The target is small, acid-soluble spore protein I from Paenibacillaceae.

Target sequence: MPIQLTLRQAIMQRMKGKSEEELKEVINDSIGGQEQVLPGLGVLFEVIWENGNPELHEQLVHTLEEHLK

Starting antibody Fv, numbered sequentially along each chain: VH: QVQLQESGPGLVKPSETLSLTCTVSGGSVRGYFWSWIRQPPGKGLEWIGYILDSGRTSYNPSLKSRVTISVDTAKNQFSLNLNSVTAADTAVYYCARSNGKGTPREYFPAQLGVWGQGTPVTVSS VL: DIVMTQSPLSLPVTPGEPASMSCRSSQSSGNPLVFITYDWYLQKPGQSPQLLIYLDSYRASGVSDRFSGSGSGTNFTLKISRVEAEDVGVYYCMQRTLYSFTFGPGTKVDIK

Backbone model:
Amino acid sequence: MPIQLTLRQAIMQRMKGKSEEELKEVINDSIGGQEQVLPGLGVLFEVIWENGNPELHEQLVHTLEEHLK
Amino acid sequence: QVQLQESGPGLVKPSETLSLTCTVSGGSVRGYFWSWIRQPPGKGLEWIGYILDSGRTSYNPSLKSRVTISVDTAKNQFSLNLNSVTAADTAVYYCARSNGKGTPREYFPAQLGVWGQGTPVTVSS
Amino acid sequence: DIVMTQSPLSLPVTPGEPASMSCRSSQSSGNPLVFITYDWYLQKPGQSPQLLIYLDSYRASGVSDRFSGSGSGTNFTLKISRVEAEDVGVYYCMQRTLYSFTFGPGTKVDIK
């Protein structure tokens, strides 16, 4: 019985089981939206990073570098 | 067993600052979310804000411009200041502690499991 | 701003029978990346509020299994399987987010 959830647990609970189409919709609806979605987007980014291969990591970092100049 | 006790003046004049203190005994103020809640006579509960022992706060947007919550870890207390009071601020004021420990960086703020007895405050000329 | 509603505002009950009340948030479908959870508190006459249910459906320590919480999205229900005289008081739902807590207006439960 949980007394409390971590932020990761709370977001993962809400996102578990969503289809690829549903995940895309959630991400798109969050871009440029409420500031309150930012921690959840961070959790999703972490999931992608932890489960991606080195090629994906390179693509993600390259994209960030290109747009943070 | 942790206990919370509100204290402060029961009567405050309009336009002045309402100041209350919650004294924590039987446990430490460190590591928890600490809240103030109020209840006008015959009405419902209104959350005012919370503070962590680090000093980090979050406030009810409707009160944010007038509210300051502070913590004194040496005295094991946290306090409420509400500026520029009117009759609408007449209420019973409660302090409360979250059930879980942690910071907003790691944990979602927990439910309010421990409450003080409440202290009535009247705003009147 | 989030508006919380509770229904009914007044709930007359008969001891031994079931009772049910609901809580609704103005936040519509809600973005799932914004985690929101609901607690229930009982304020008995002359007392401070006490926690009954947290994280939508978990009973707080010492709370009778006559109480159950359920719901999803923006609609939540508190049920009492068999009402007892000691259940009289005002039941508040509270929406809890990362940044704020918002109480509903309360459901007043009284014996008929």

All structures and changes in binding described here are computed predictions, not measurements.

The first step makes VH p.Ala110Gly and VH p.Gln111Trp in CDR-H3. Ala110 rests against target Gln4, and Gln111 hydrogen-bonds to the backbone of target Ile3. When you put these edits into the binder, predicted affinity falls sharply, so the starting design remains the reference. No reliable pose emerges. Tryptophan may be a poor substitute for the hydrogen-bonding amide, and glycine may loosen the loop.

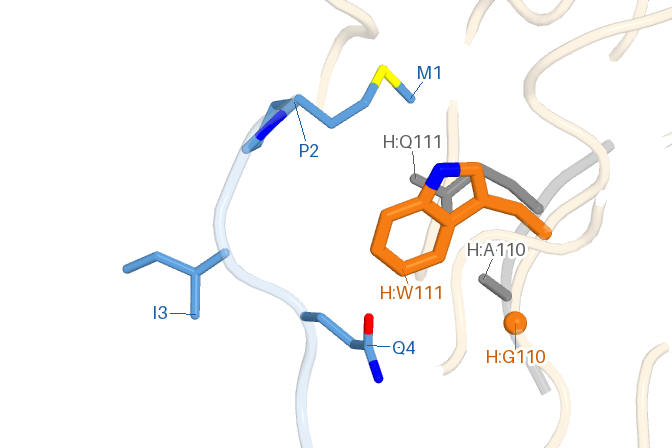
VH p.Gln111Trp and p.Ala110Gly near target Ile3 and Gln4, with old side chains gray, new ones orange and target residues blue. Only one of the repeated predictions is pictured each time, with dashes for its possible hydrogen bonds; the text goes by what most predictions agree on, which may be fewer bonds.

The next step combines VH p.Arg105Lys with VL p.Leu33Tyr, p.Phe35Trp and p.Arg59His. Neither arginine has a steady contact. Leu33 nestles among target Met15, Val26, Gly40, Leu41 and Leu44, while Phe35 meets target Leu5, Ala10 and Arg14. From what the model says, the set likely diminishes binding greatly, and it is dropped. The complex cannot be placed with confidence, perhaps because the larger aromatics crowd this mostly hydrophobic surface.

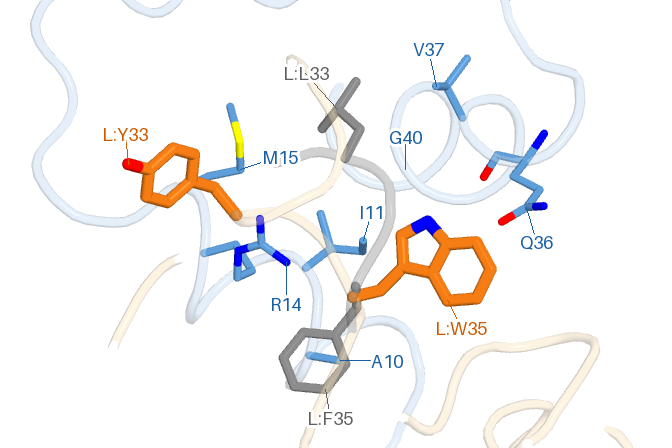
VL p.Leu33Tyr and p.Phe35Trp, laid onto the earlier pose, near target Ile11, Arg14 and Met15.

Now come VH p.Phe108Val and VL p.Val34Ile. Phe108 pairs backbone to backbone with target Leu5. Val34 touches target Gln36 and Val37, and its backbone hydrogen-bonds to target Arg14. In simulations, this variant is predicted to bind more favorably than the reference and replaces it. Those contacts survive, Val108 also leans on target Leu5, and the longer Ile34 reaches target Gln34. Closer packing at either site may outweigh losses elsewhere, including a backbone bond from VH Glu106 to target Leu7.

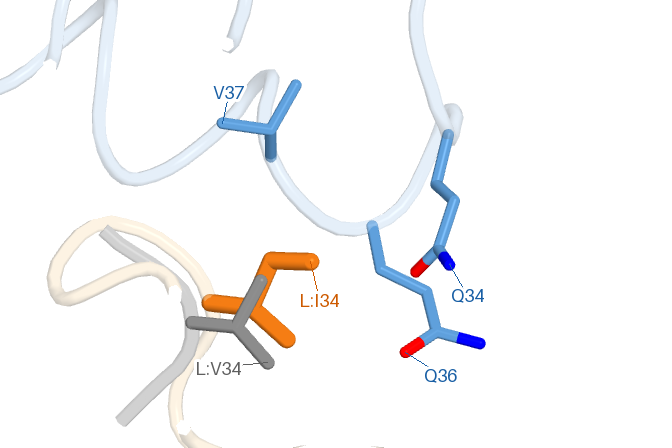
VL p.Val34Ile beside target Gln34, Gln36 and Val37.

VL p.Leu55Glu and p.Tyr58Ile alter CDR-L2, where both old residues touch target Ile3 and Leu55 also touches target Leu5. With these edits, predicted affinity drops steeply, and the reference stands. There is no trustworthy pose, but a carboxylate would probably be costly to bury against these nonpolar side chains.

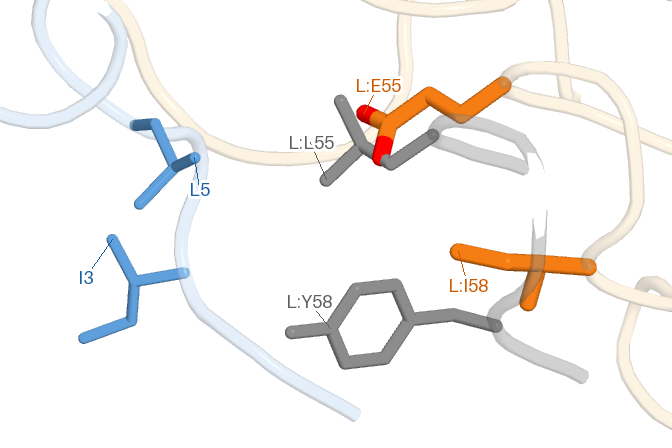
VL p.Leu55Glu and p.Tyr58Ile near target Ile3 and Leu5.

The following step pairs VH p.Phe33Ile, at a CDR-H1 position with no steady contact, with VL p.Phe35Ile, where the old ring now meets only target Ala10. The model suggests that the pair enhances binding, and it becomes the reference. VL Ile35 contacts target Leu7, Ala10 and Ile11, VL Leu33 gains target Ile11, and the VH Glu106 backbone bond returns. A branched aliphatic chain may fit this helix face better than a flat ring, though VH Ile33, still without a contact, could contribute indirectly.

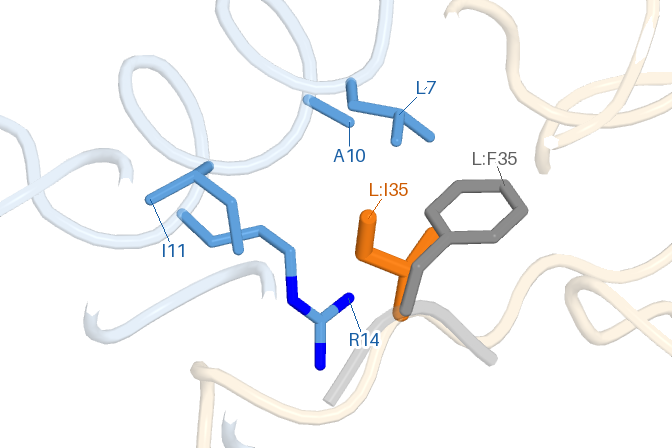
VL p.Phe35Ile beside target Leu7, Ala10, Ile11 and Arg14.

Next are VL p.Pro32Leu and p.Tyr58Lys. Pro32 lies against target Met15, Lys18 and Val26, with a backbone hydrogen bond to target Arg14. Tyr58 has no steady partner at this point. The variant is predicted to bind far less favorably than the reference and is set aside. Its pose is unresolved, but proline's rigid ring may be what holds CDR-L1 in shape.

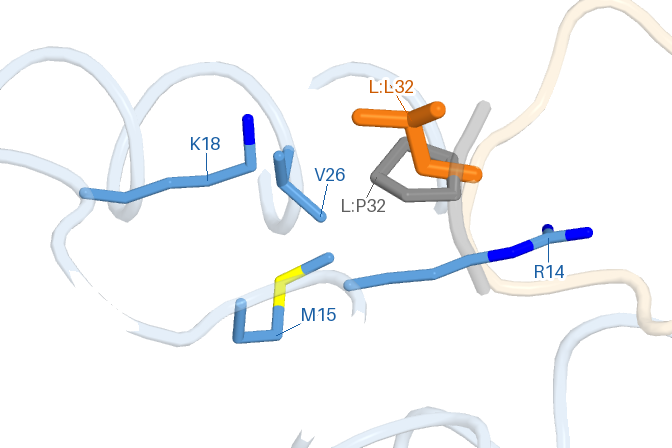
VL p.Pro32Leu near target Arg14, Met15, Lys18 and Val26.

VH p.Gly100Glu and VL p.Tyr54Arg follow. Gly100 grazes target Gln4, and the framework residue Tyr54 covers target Pro2 and Ile3. When you introduce both, predicted affinity falls a long way, so neither is kept. Glu100 only brushes target Ile3 and Gln4, while Arg54 retains target Ile3 but loses Pro2. Neither charge finds a salt bridge, which may leave the cost of shedding water unpaid.

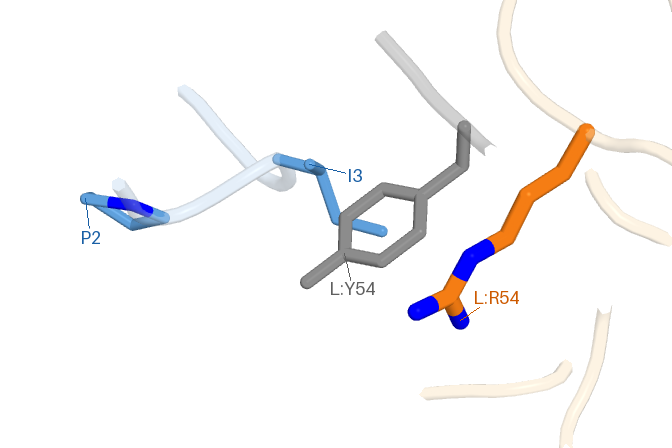
VL p.Tyr54Arg beside target Pro2 and Ile3.

Another step joins VH p.Tyr107Phe to VL p.Asn31Trp. Tyr107 rests on target Gln4 and Thr6, and Asn31 hydrogen-bonds to target Ser30. By the model's account, the pair likely weakens binding greatly, and the reference stays. Phe107 keeps the same partners, but Trp31 forfeits the hydrogen bond and merely skims target Arg14. Neighboring VL Pro32 loses its hold on target Arg14, Met15 and Lys18, suggesting that the bulky indole displaces the loop.

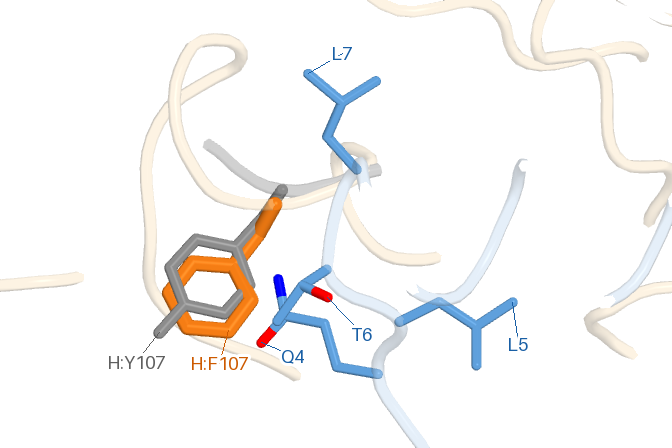
VH p.Tyr107Phe near target Gln4, Leu5, Thr6 and Leu7.

VL p.Leu33Asp is then tried with VL p.Tyr54Leu. Leu33 is surrounded by target Ile11, Met15, Val26, Val37, Gly40, Leu41 and Leu44, and Tyr54 still covers target Pro2 and Ile3. In simulations, this variant is predicted to bind much less favorably and is discarded. No dependable pose appears. Placing a charge in so hydrophobic a pocket is the likeliest cause, although the lost tyrosine may matter too.

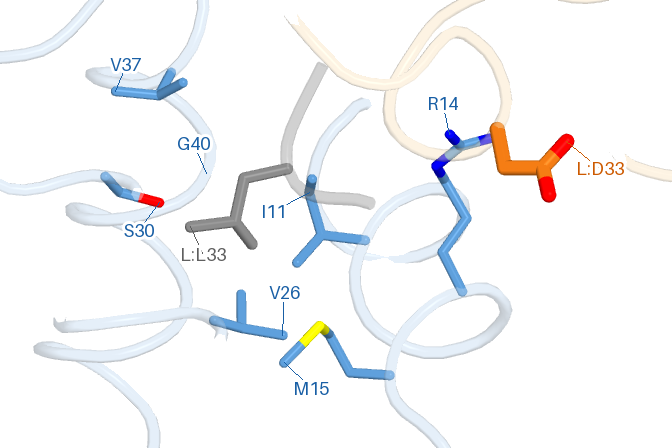
VL p.Leu33Asp, laid onto the earlier pose, among target Ile11, Met15, Val26 and Val37.

The next step brings together VH p.Glu106Asp, p.Pro109Phe and p.Ala110Thr with VL p.Tyr99Phe. Of the old residues, only Glu106 has a steady contact, its backbone bond with target Leu7. With these edits in place, predicted affinity rises, giving a new reference.

Asp106 touches target Thr6 and forms a salt bridge with target Arg8. Phe109 lies along target Leu5, Thr6 and Leu7 and takes over the Leu5 backbone bond from VH Val108. Unlike proline, it has an amide hydrogen to donate. VH Tyr107 now pairs with the target Leu7 backbone, and the VH Arg105 backbone bonds to target Arg8, despite their like charges. Thr110 and Phe99 make no steady contact. The gain plausibly comes from this realignment of CDR-H3, though no single edit can be credited.

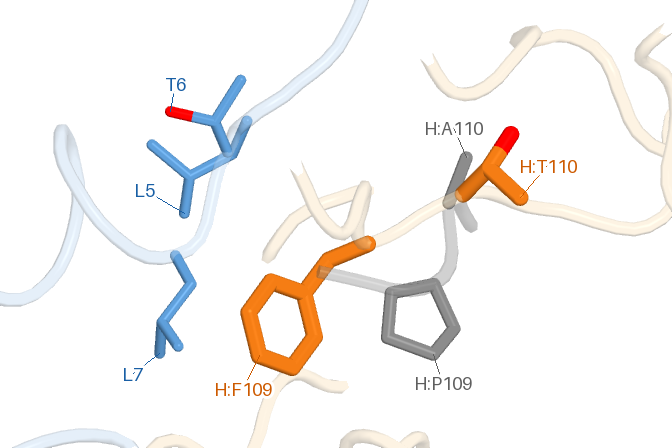
VH p.Pro109Phe and p.Ala110Thr near target Leu5, Thr6 and Leu7.

VH p.Tyr107Phe is now paired with VL p.Ile35Ala. Tyr107 meets target Leu7 through both backbone and packing, and Ile35 sits on target Ala10, Ile11 and Arg14. The model indicates that the pair likely diminishes binding, so it is not adopted. Phe107 preserves its contacts, whereas Ala35 only grazes the helix and VL Leu33 loses target Ile11. A methyl group is probably too small for this space.

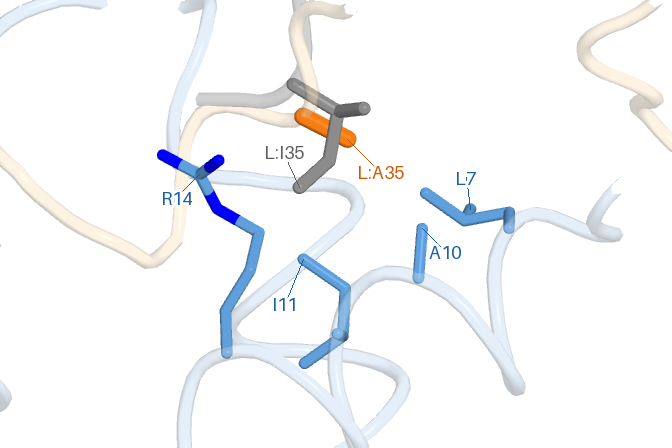
VL p.Ile35Ala beside target Leu7, Ala10, Ile11 and Arg14.

A further step combines VH p.Tyr107Phe, again at the target Leu7 contact, with VL p.Ile36Lys, where isoleucine lightly touches target Arg14. The variant is computed to bind far less favorably, leaving the reference unchanged. Lys36 has no steady contact, Phe107 shifts to target Ala10, and CDR-H3 loses hydrogen bonds to target Gln4 and Arg8. Since Phe107 stays put in the other pairings, lysine may be the disturbance, perhaps through repulsion from target Arg14.

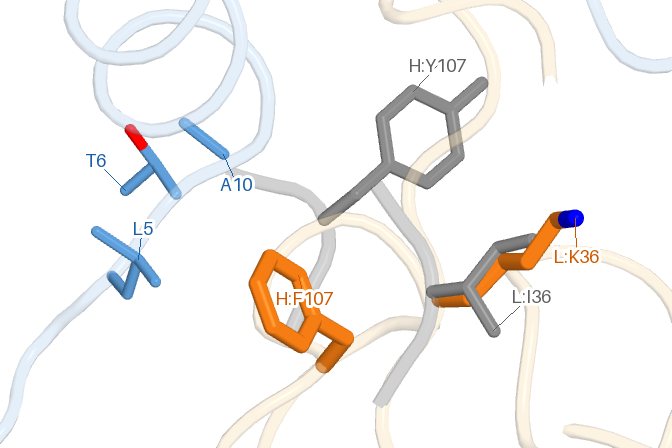
VH p.Tyr107Phe and VL p.Ile36Lys, with the old binder laid onto the new pose, and target Leu5, Thr6 and Ala10.

VH p.Val108Ala and VL p.Ile34Val each trim a side chain. Val108 touches target Gln4, and Ile34 spans target Gln34, Gln36 and Val37. When you make both edits, predicted affinity falls heavily, and they are dropped. Val34 gains a backbone bond to target Arg14 but no longer reaches target Gln34. Ala108 meets target Ile3 and Gln4, while the backbone bond to target Leu7 passes from VH Tyr107 to VH Arg105. The smaller side chains may let CDR-H3 slip out of register.

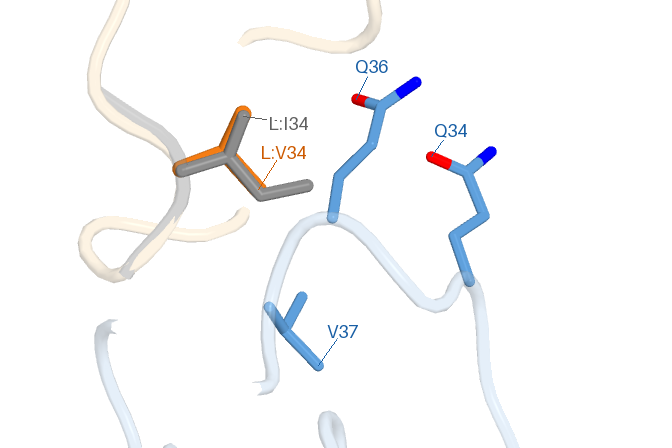
VL p.Ile34Val beside target Gln34, Gln36 and Val37.

VH p.Arg105Lys and p.Val108Pro both lie in CDR-H3, where the Arg105 backbone bonds to target Arg8 and Val108 rests on target Gln4. According to the model, they likely reduce binding severely, and the reference stands. No convincing pose is found. Lysine preserves the charge, so proline distorting the backbone is the more obvious suspect.

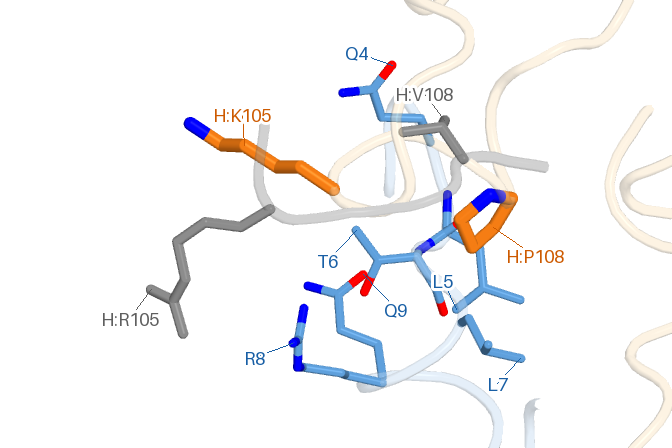
VH p.Arg105Lys and p.Val108Pro, laid onto the earlier pose, along target Gln4 to Gln9.

VL p.Leu55Thr and p.Leu98Phe replace leucines that touch target Leu5 and Pro39, respectively. In simulations, the variant is predicted to bind less favorably than the reference and is not kept. Thr55 has no steady contact, and Phe98 meets target Thr6 and Leu7 instead of Pro39. VH Tyr107 loses target Leu7, so the new ring may be competing with CDR-H3.

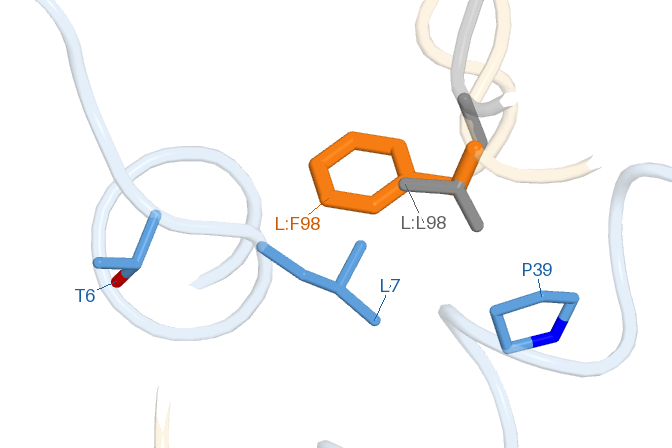
VL p.Leu98Phe near target Thr6, Leu7 and Pro39.

The best design overall carries VH p.Phe33Ile, p.Glu106Asp, p.Phe108Val, p.Pro109Phe and p.Ala110Thr, plus VL p.Val34Ile, p.Phe35Ile and p.Tyr99Phe. It is predicted to bind far better than the start, with moderate confidence in the modelled interface.

Final sequence: VH: QVQLQESGPGLVKPSETLSLTCTVSGGSVRGYIWSWIRQPPGKGLEWIGYILDSGRTSYNPSLKSRVTISVDTAKNQFSLNLNSVTAADTAVYYCARSNGKGTPRDYVFTQLGVWGQGTPVTVSS VL: DIVMTQSPLSLPVTPGEPASMSCRSSQSSGNPLIIITYDWYLQKPGQSPQLLIYLDSYRASGVSDRFSGSGSGTNFTLKISRVEAEDVGVYYCMQRTLFSFTFGPGTKVDIK

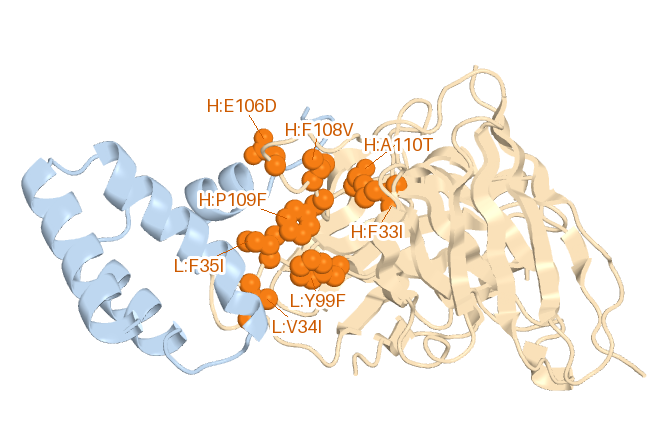
The final complex, with the target pale blue, the binder pale orange and side chains that differ from the start as orange spheres.

For this target, the predictions favor a binder that engages both the N-terminal segment and the neighboring helices. Along target Gln4 to Arg8, they favor CDR-H3 backbone hydrogen bonds, with aspartate at VH 106 facing target Arg8, tyrosine at 107, valine at 108 and phenylalanine at 109. On the helices, they favor asparagine at VL 31 for target Ser30, proline at 32, leucine at 33 in the hydrophobic pocket, and isoleucines at 34 and 35. VL Tyr54, Leu55 and Tyr58 cover the target's N-terminus, and VL Leu98 meets target Pro39.

Because the edits come in groups, these preferences are inferences. The predictions argue against charges on nonpolar patches, large aromatics in CDR-L1, trimming well-fitted aliphatic side chains, and proline where CDR-H3 pairs with the target's backbone.